The target is a 3D domain-containing protein from Verrucomicrobiae.

Target sequence: MPSAAPAYSSVPSATSTLESAQDLGYTIPNQFVVKTTAYTHYEADHVQYGAKTATGENLKYGTVRSAAADWSRYPVGTRFKIKGLPYEYVVDDYGRALVGTDTIDLYKPDSNYMNQWGARDVGIEVLEWGSFEESKRILEGRKNKPDADHVRRMLRNIEEKIDKIPAQLRDGFRA

Starting minibinder sequence: QRIINFSQFTAADKRILIALLRQLLNPMLQAKPNGGVSPSDLLAAYYFLFMAEDRKEDAEKEEKRKRKRKRKRDRRDRRDR

Computed backbone of the complex, before any changes:
């Protein structure tokens, strides 16, 4: 851990700092290159007639489509678009193989759609980040189930990230 | 709007974003955001920093795995001699 803080005894006003960042062309990024794969409800522990996401809702494949990810990286409820596609995706699922990766796994209704997608890097645009607090709440209810080491891993990572966000900022979002 | 390829996100870019966050958050959190920056924008900036760090850690782990796999192949080749 670095022992020295930047030497700034006097902080410029927020307006001055923002203008300096804009002069350098800086903006808060919301578009990223992401590795994607695809899955169907025939994989893992999904029941064939009752395909559900980790939130307990039905898997989506309409204008809004389900996606799975490590919730410590893409918290539950994260909404995004894939560049070049007309659909909105929501992170509402997770899987053991995704934990510890940046891969987003896109739900497909059958193996033909899944195989057509394959594995590929895409540009995404995040429309709205999900909630680490909601992710934590759901995962805490599952941390003691059998074969839940991936759940506990996500929880540990989520808690570390929550601790790095100033409490005043977190409290303001609840209001 | 540019699509970020994280292999091009440098340590200097990270320092600038952290400095911006500190300058926007420190004096203004007790009143309200200034300059049109919302609390949701600031939170999104933290999420971006988390992504950058995660991808750096992933890249470091993958380089370790490559070195480990190469050493295993090299040991096998020596045994065959």
């Amino acid at each position: 851990m670095p022992s020295a803080a930047p030497a700034y005894s006097s902080v410029p006003s927020a307006t001055s700092t923002l203008e300096s960042a804009q002069d350098l062309g800086y903006t808060i990024p919301n578009q990223f290159v992401v590795k994607t794969t695809a899955y169907t409800h025939y994989e893992a522990d999904h029941v064939q007639y009752g395909a559900k996401t980790a939130t307990g809702e039905n898997l989506k494949y309409g204008t809004v489509r389900s996606a799975a990810a490590d919730w410590s990286r893409y918290p539950v409820g994260t909404r995004f678009k894939i560049k070049g596609l007309p659909y909105e995706y929501v992170v509402d699922d997770y899987g053991r193989a995704l934990v510890g990766t940046d891969t987003i796994d896109l739900y497909k209704p059958d193996s033909n759609y899944m195989n057509q997608w394959g594995a590929r890097d895409v540009g995404i645009e995040v429309l709205e980040w999900g909630s680490f607090e909601e992710s934590k709440r759901i995962l805490e209810g599952r941390k003691n189930k059998p074969d839940a080491d991936h759940v506990r891993r996500m929880l540990r990572n989520i808690e570390e990230k929550i601790d790095k966000i100033p409490a005043q900022l977190r409290d303001g979002f609840r209001a | 709007q540019r699509i970020i390829n994280f292999s091009q996100f440098t340590a200097a870019d990270k320092r600038i974003l952290i400095a911006l966050l500190r300058q926007l958050l420190n004096p203004m959190l007790q009143a309200k955001p200034n300059g049109g920056v919302s609390p949701s924008d600031l939170l999104a900036a933290y999420y971006f920093l988390f992504m950058a760090e995660d991808r750096k850690e992933d890249a470091e782990k993958e380089e370790k795995r490559k070195r480990k796999r190469k050493r295993k192949r090299d040991r096998r080749d020596r045994r065959d001699r």

Every structure and every effect on binding described here comes from computer prediction, with no laboratory measurement behind it.

## R2S

Binder residue R2 sits in the N-terminal loop, where it just grazes the target's Q31. Does the R2S variant gain or lose affinity? It is predicted to lose affinity.

The variant has no reliable modelled pose, and so slight a contact doesn't explain the loss. The starting design stays.

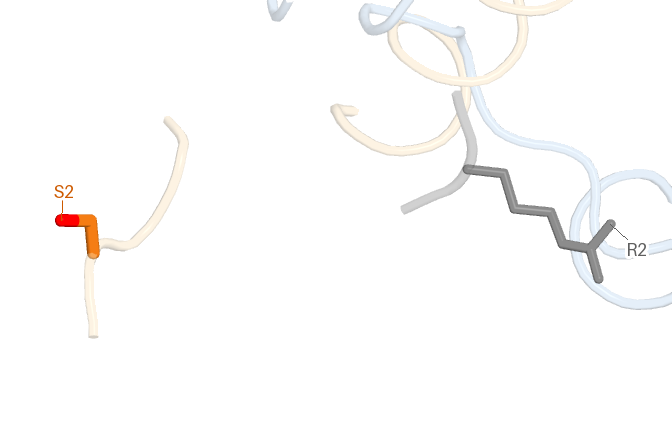
R2S laid onto the earlier pose, with the old side chain gray and the new one orange; target residues, blue in these close-ups, are too distant to appear here. In every panel, a dashed line is a polar contact in that particular model; the discussion ignores those that don't recur across predictions.

## V37I

V37, in the loop between the binder's helices, brushes the target's L18. What is the expected effect of V37I on binding? Essentially none, so valine stays.

The pose shifts and isoleucine brushes the target's A21 instead, while the binder's I3 and I4 lose their packing against target Q31 and P29. The extra carbon seems to find nothing substantial to fill.

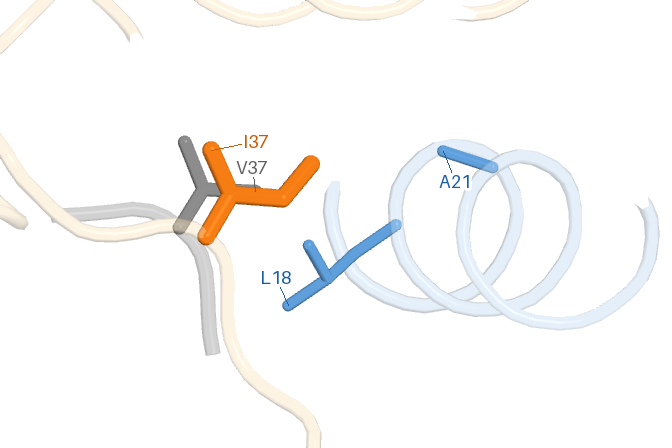
V37I with the target's L18 and A21.

## G35E

G35 lies in the same binder loop and has no lasting contact with the target. Is G35E an improvement? No, predicted binding is far worse, and glycine is kept.

The variant can't be placed on the target with confidence. Glycine allows backbone turns that other residues resist, so the loop may depend on it for shape.

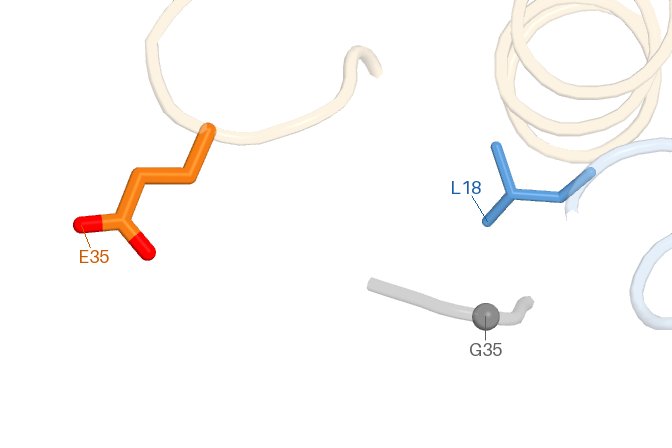
G35E laid onto the earlier pose, with the target's L18.

## K56F

K56, on the binder's second helix, also makes no steady target contact. Does swapping its charge for an aromatic ring with K56F raise or lower affinity? Predicted affinity rises, making this the best design so far.

F56 doesn't settle against the target either, but the pose shifts. Binder R2 gains a hydrogen bond to target S20, and binder I4 and N5 now rest on target F32 and V33. The binder's F6 loosens from F32, and its K61 moves away from the target's like-charged R153. The benefit is probably indirect, perhaps from a better-seated N-terminal loop and less repulsion.

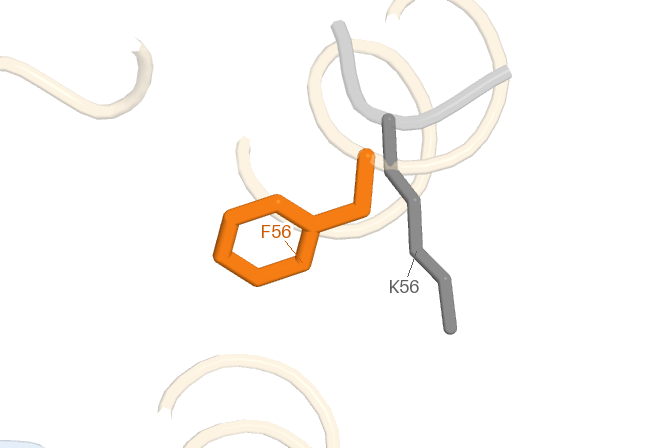
K56F, with no target residue near enough to draw.

## I4Q

With K56F in place, the binder's I4 lies against target P29 and F32, and its backbone hydrogen-bonds to the target strand at Q31 and V33. What should I4Q do to binding? It is expected to weaken it, so isoleucine stays.

Glutamine keeps only the P29 contact. Binder R2 also lets go of target S20, and binder I3 of Q31. Since even the backbone bonds disappear, the hydrophobic side chain may be what holds this loop in line with the strand.

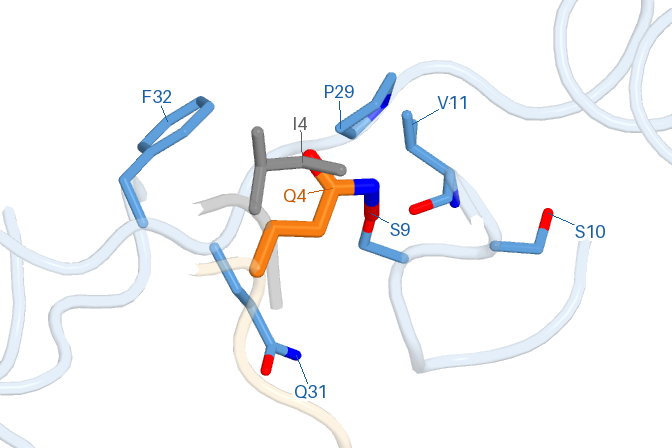
I4Q with the target's S9, S10, V11, P29, Q31 and F32.

## Y47W

Y47, on the binder's second helix, nestles against target P75, W129 and F132 and hydrogen-bonds to the backbone of G130. Does Y47W improve binding? No, it is predicted to be neither better nor worse, and isn't adopted.

Tryptophan keeps the packing and reaches the target's F173, but loses the hydrogen bond. Nearby, binder A44 and F48 gain contacts while L43 and M51 give some up. The trades that come with the larger ring appear to cancel.

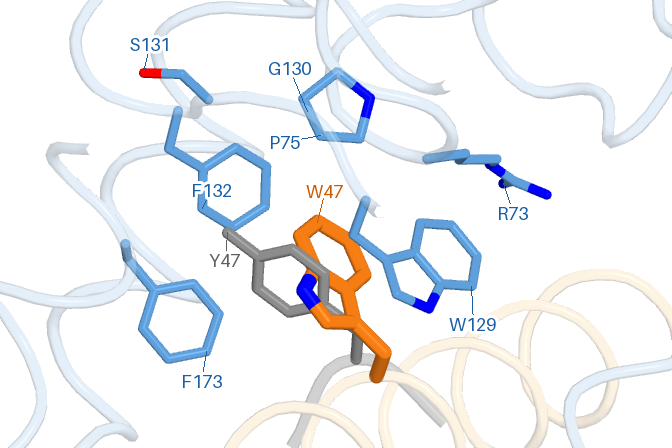
Y47W with the target's R73, P75, W129, G130, S131, F132 and F173.

## M51D

One helical turn along, the binder's M51 sits among the target's aromatic F32, Y74 and W129. Does M51D gain or lose affinity? It loses a great deal in the prediction, and methionine stays.

Aspartate hydrogen-bonds to Y74 but gives up the packing. The pose shifts, separating binder I4 from target F32 and binder Y47 from target G130. Burying a short, charged side chain among these rings probably costs far more than a hydrogen bond repays.

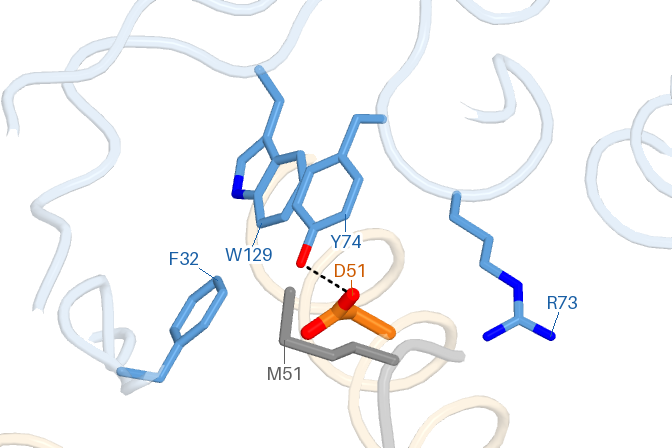
M51D with the target's F32, R73, Y74 and W129.

## F6Y

In the best design so far, F6 of the binder's N-terminal loop only skims the target's F32. How is the added hydroxyl of F6Y expected to affect binding? It should diminish it, so phenylalanine remains.

Tyrosine skims F32 in much the same way, and the contacts don't account for the difference.

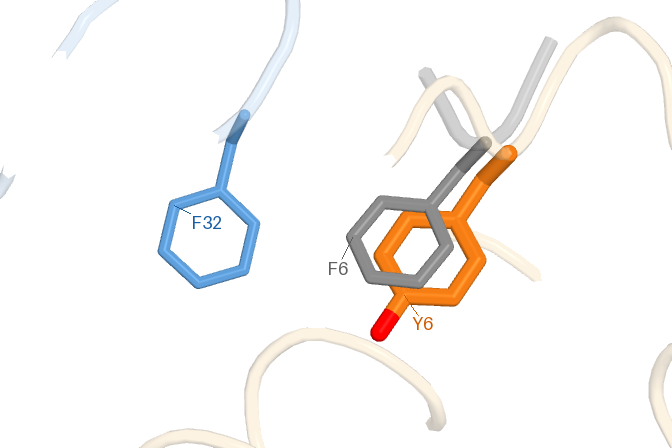
F6Y with the target's F32.

## Q1S

Q1, at the very tip of the binder, makes glancing contact with the target's Q31. Is Q1S a step forward? No, computed binding is about the same, and the mutation is left behind.

Serine lightly touches target N30 and Q31, while binder R2 loses its hydrogen bond to target S20. An end residue this loosely engaged probably contributes little either way.

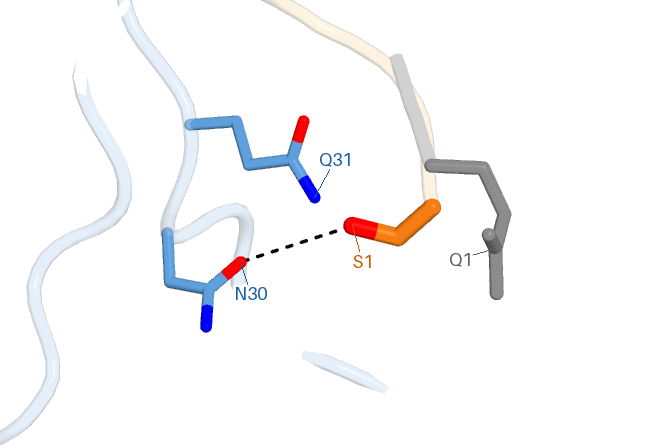
Q1S with the target's N30 and Q31.

## D54W

D54, on the binder's second helix, leans on the target's R73 and forms a salt bridge with its K161. Does affinity go up or down with D54W? Predicted affinity falls sharply, and aspartate is kept.

No trustworthy pose emerges. A small acid suits these positively charged neighbors, whereas tryptophan can't form the salt bridge and may be too bulky for the site.

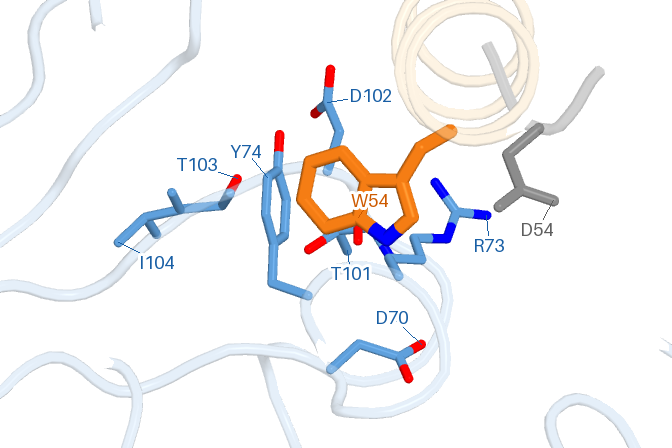
D54W laid onto the earlier pose, with the target's D70, R73, Y74, T101, D102, T103 and I104.

## M51Y

Back at the binder's M51, the target partners are F32, Y74 and W129. What effect is M51Y expected to have? Little or none, so methionine stays.

Tyrosine preserves that packing and adds a hydrogen bond to Y74. The binder's F6, M28 and A44 pick up contacts, while its R2 loses target S20. Aspartate also bonded to Y74 and fared far worse, which suggests that packing against the rings is what counts here.

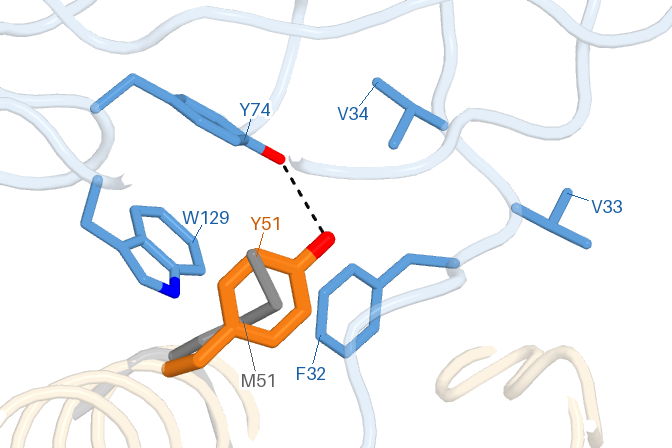
M51Y with the target's F32, V33, V34, Y74 and W129.

## A45G

A45, on the binder's second helix, rests its methyl group on the target's I28. Does A45G make a better binder? No, modelled binding hardly changes, and alanine is retained.

Glycine scarcely reaches I28. Binder L29 gains contact with target L169, while binder Y47 loses its bond to target G130 and binder M51 leaves target W129. The methyl group seems dispensable, or the rearrangement makes up for it.

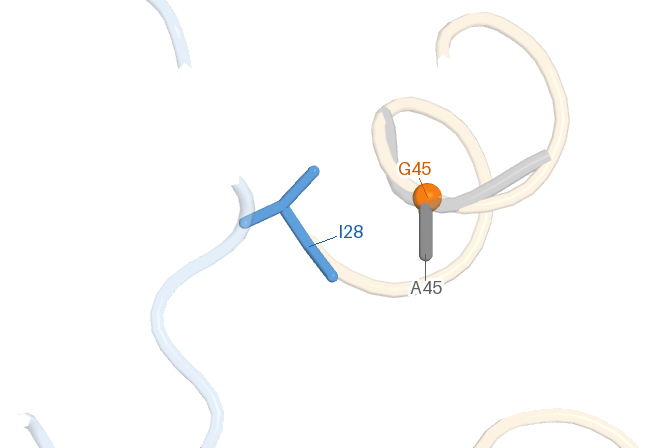
A45G with the target's I28.

## F9M

F9, in the binder's N-terminal loop, has only a faint contact with the target's P12. Does F9M gain or lose affinity? The prediction is a large loss, so phenylalanine stays.

The variant's placement is uncertain, and the old contact is too slight to explain the drop. The ring may help organize the binder's own loop, though that is a guess.

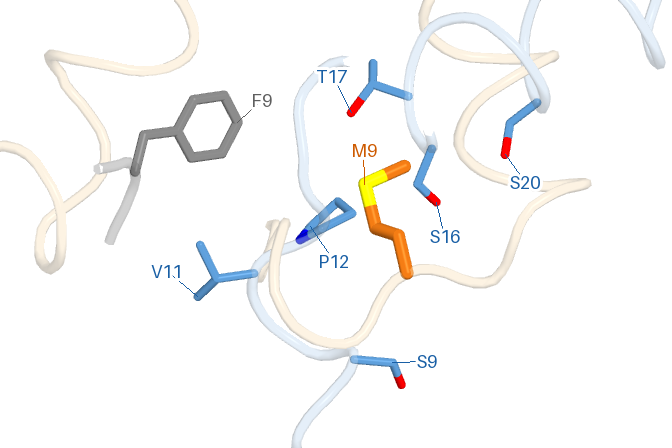
F9M laid onto the earlier pose, with the target's S9, V11, P12, S16, T17 and S20.

## I3H

In the same loop, the binder's I3 lies across Q31 and V33 of the target strand. What is I3H expected to do to binding? It should weaken it severely, and isoleucine is kept.

There is no dependable pose to inspect. Histidine's flat, polar ring is plausibly a poor substitute for a branched hydrocarbon here, and it may disturb the backbone pairing of the binder's I4 next door.

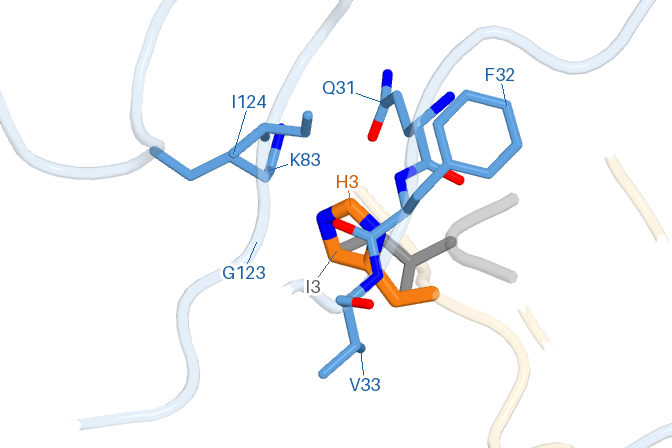
I3H laid onto the earlier pose, with the target's Q31, F32, V33, K83, G123 and I124.

## Y47M

The binder's Y47 still contacts target P75, W129 and F132 and hydrogen-bonds to the backbone of G130. Is Y47M an improvement? Yes, predicted binding improves, and the mutation is carried forward with K56F.

Methionine keeps the same packing partners without the hydrogen bond. Binder L43 loses target I165 and binder M51 loses target Y74, so the contacts alone don't explain the gain. As tryptophan only matched tyrosine, a slim, flexible chain may fit this hydrophobic patch more comfortably than either ring.

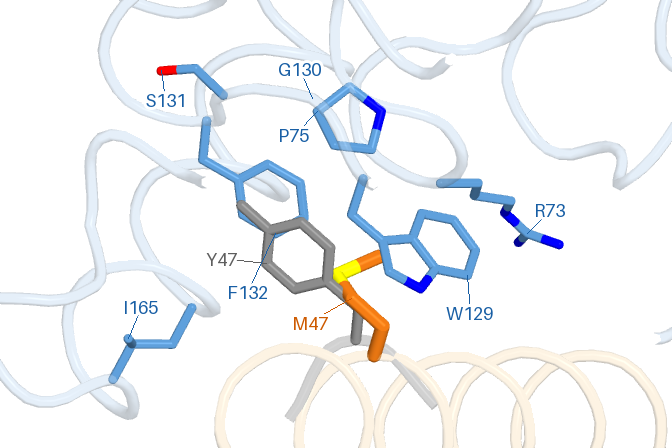
Y47M with the target's R73, P75, W129, G130, S131, F132 and I165.

## What this target wants

The best design overall is Y47M/K56F, which is predicted to bind far better than the starting design.

Final sequence: QRIINFSQFTAADKRILIALLRQLLNPMLQAKPNGGVSPSDLLAAYMFLFMAEDRFEDAEKEEKRKRKRKRKRDRRDRRDR

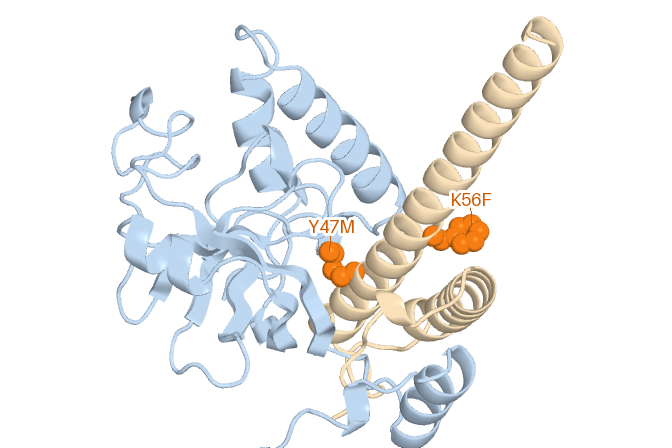
The final complex, with the target pale blue, the binder pale orange and the side chains changed by Y47M/K56F as orange spheres.

The predictions favor a binder whose N-terminal loop pairs with the target strand from Q31 to V33, supported by hydrophobic side chains at binder positions 3 and 4. Isoleucine beats the polar replacement tried at each.

On the binder's second helix, they favor flexible methionine at 47 against target P75, W129 and F132, and a large uncharged residue, methionine or tyrosine, at 51 against target F32 and W129. Phenylalanine is preferred to lysine at 56, apparently indirectly. The binder's L42, L43, Y46, F48 and F50 extend the hydrophobic face, though none was varied. Farther along, the interface turns charged: binder D54 pairs with target K161 and seems to need its small acid, while the untested binder residues E53, R55 and D58 form salt bridges with target K164, D102 and R73.

The changes tried at binder positions 1, 37 and 45 make little predicted difference. The predictions argue against an acid at 51, a bulky neutral ring at 54, and casual changes to the binder's R2, F6, F9 or G35, where mutations cost predicted affinity even though those residues hardly touched the target at the time.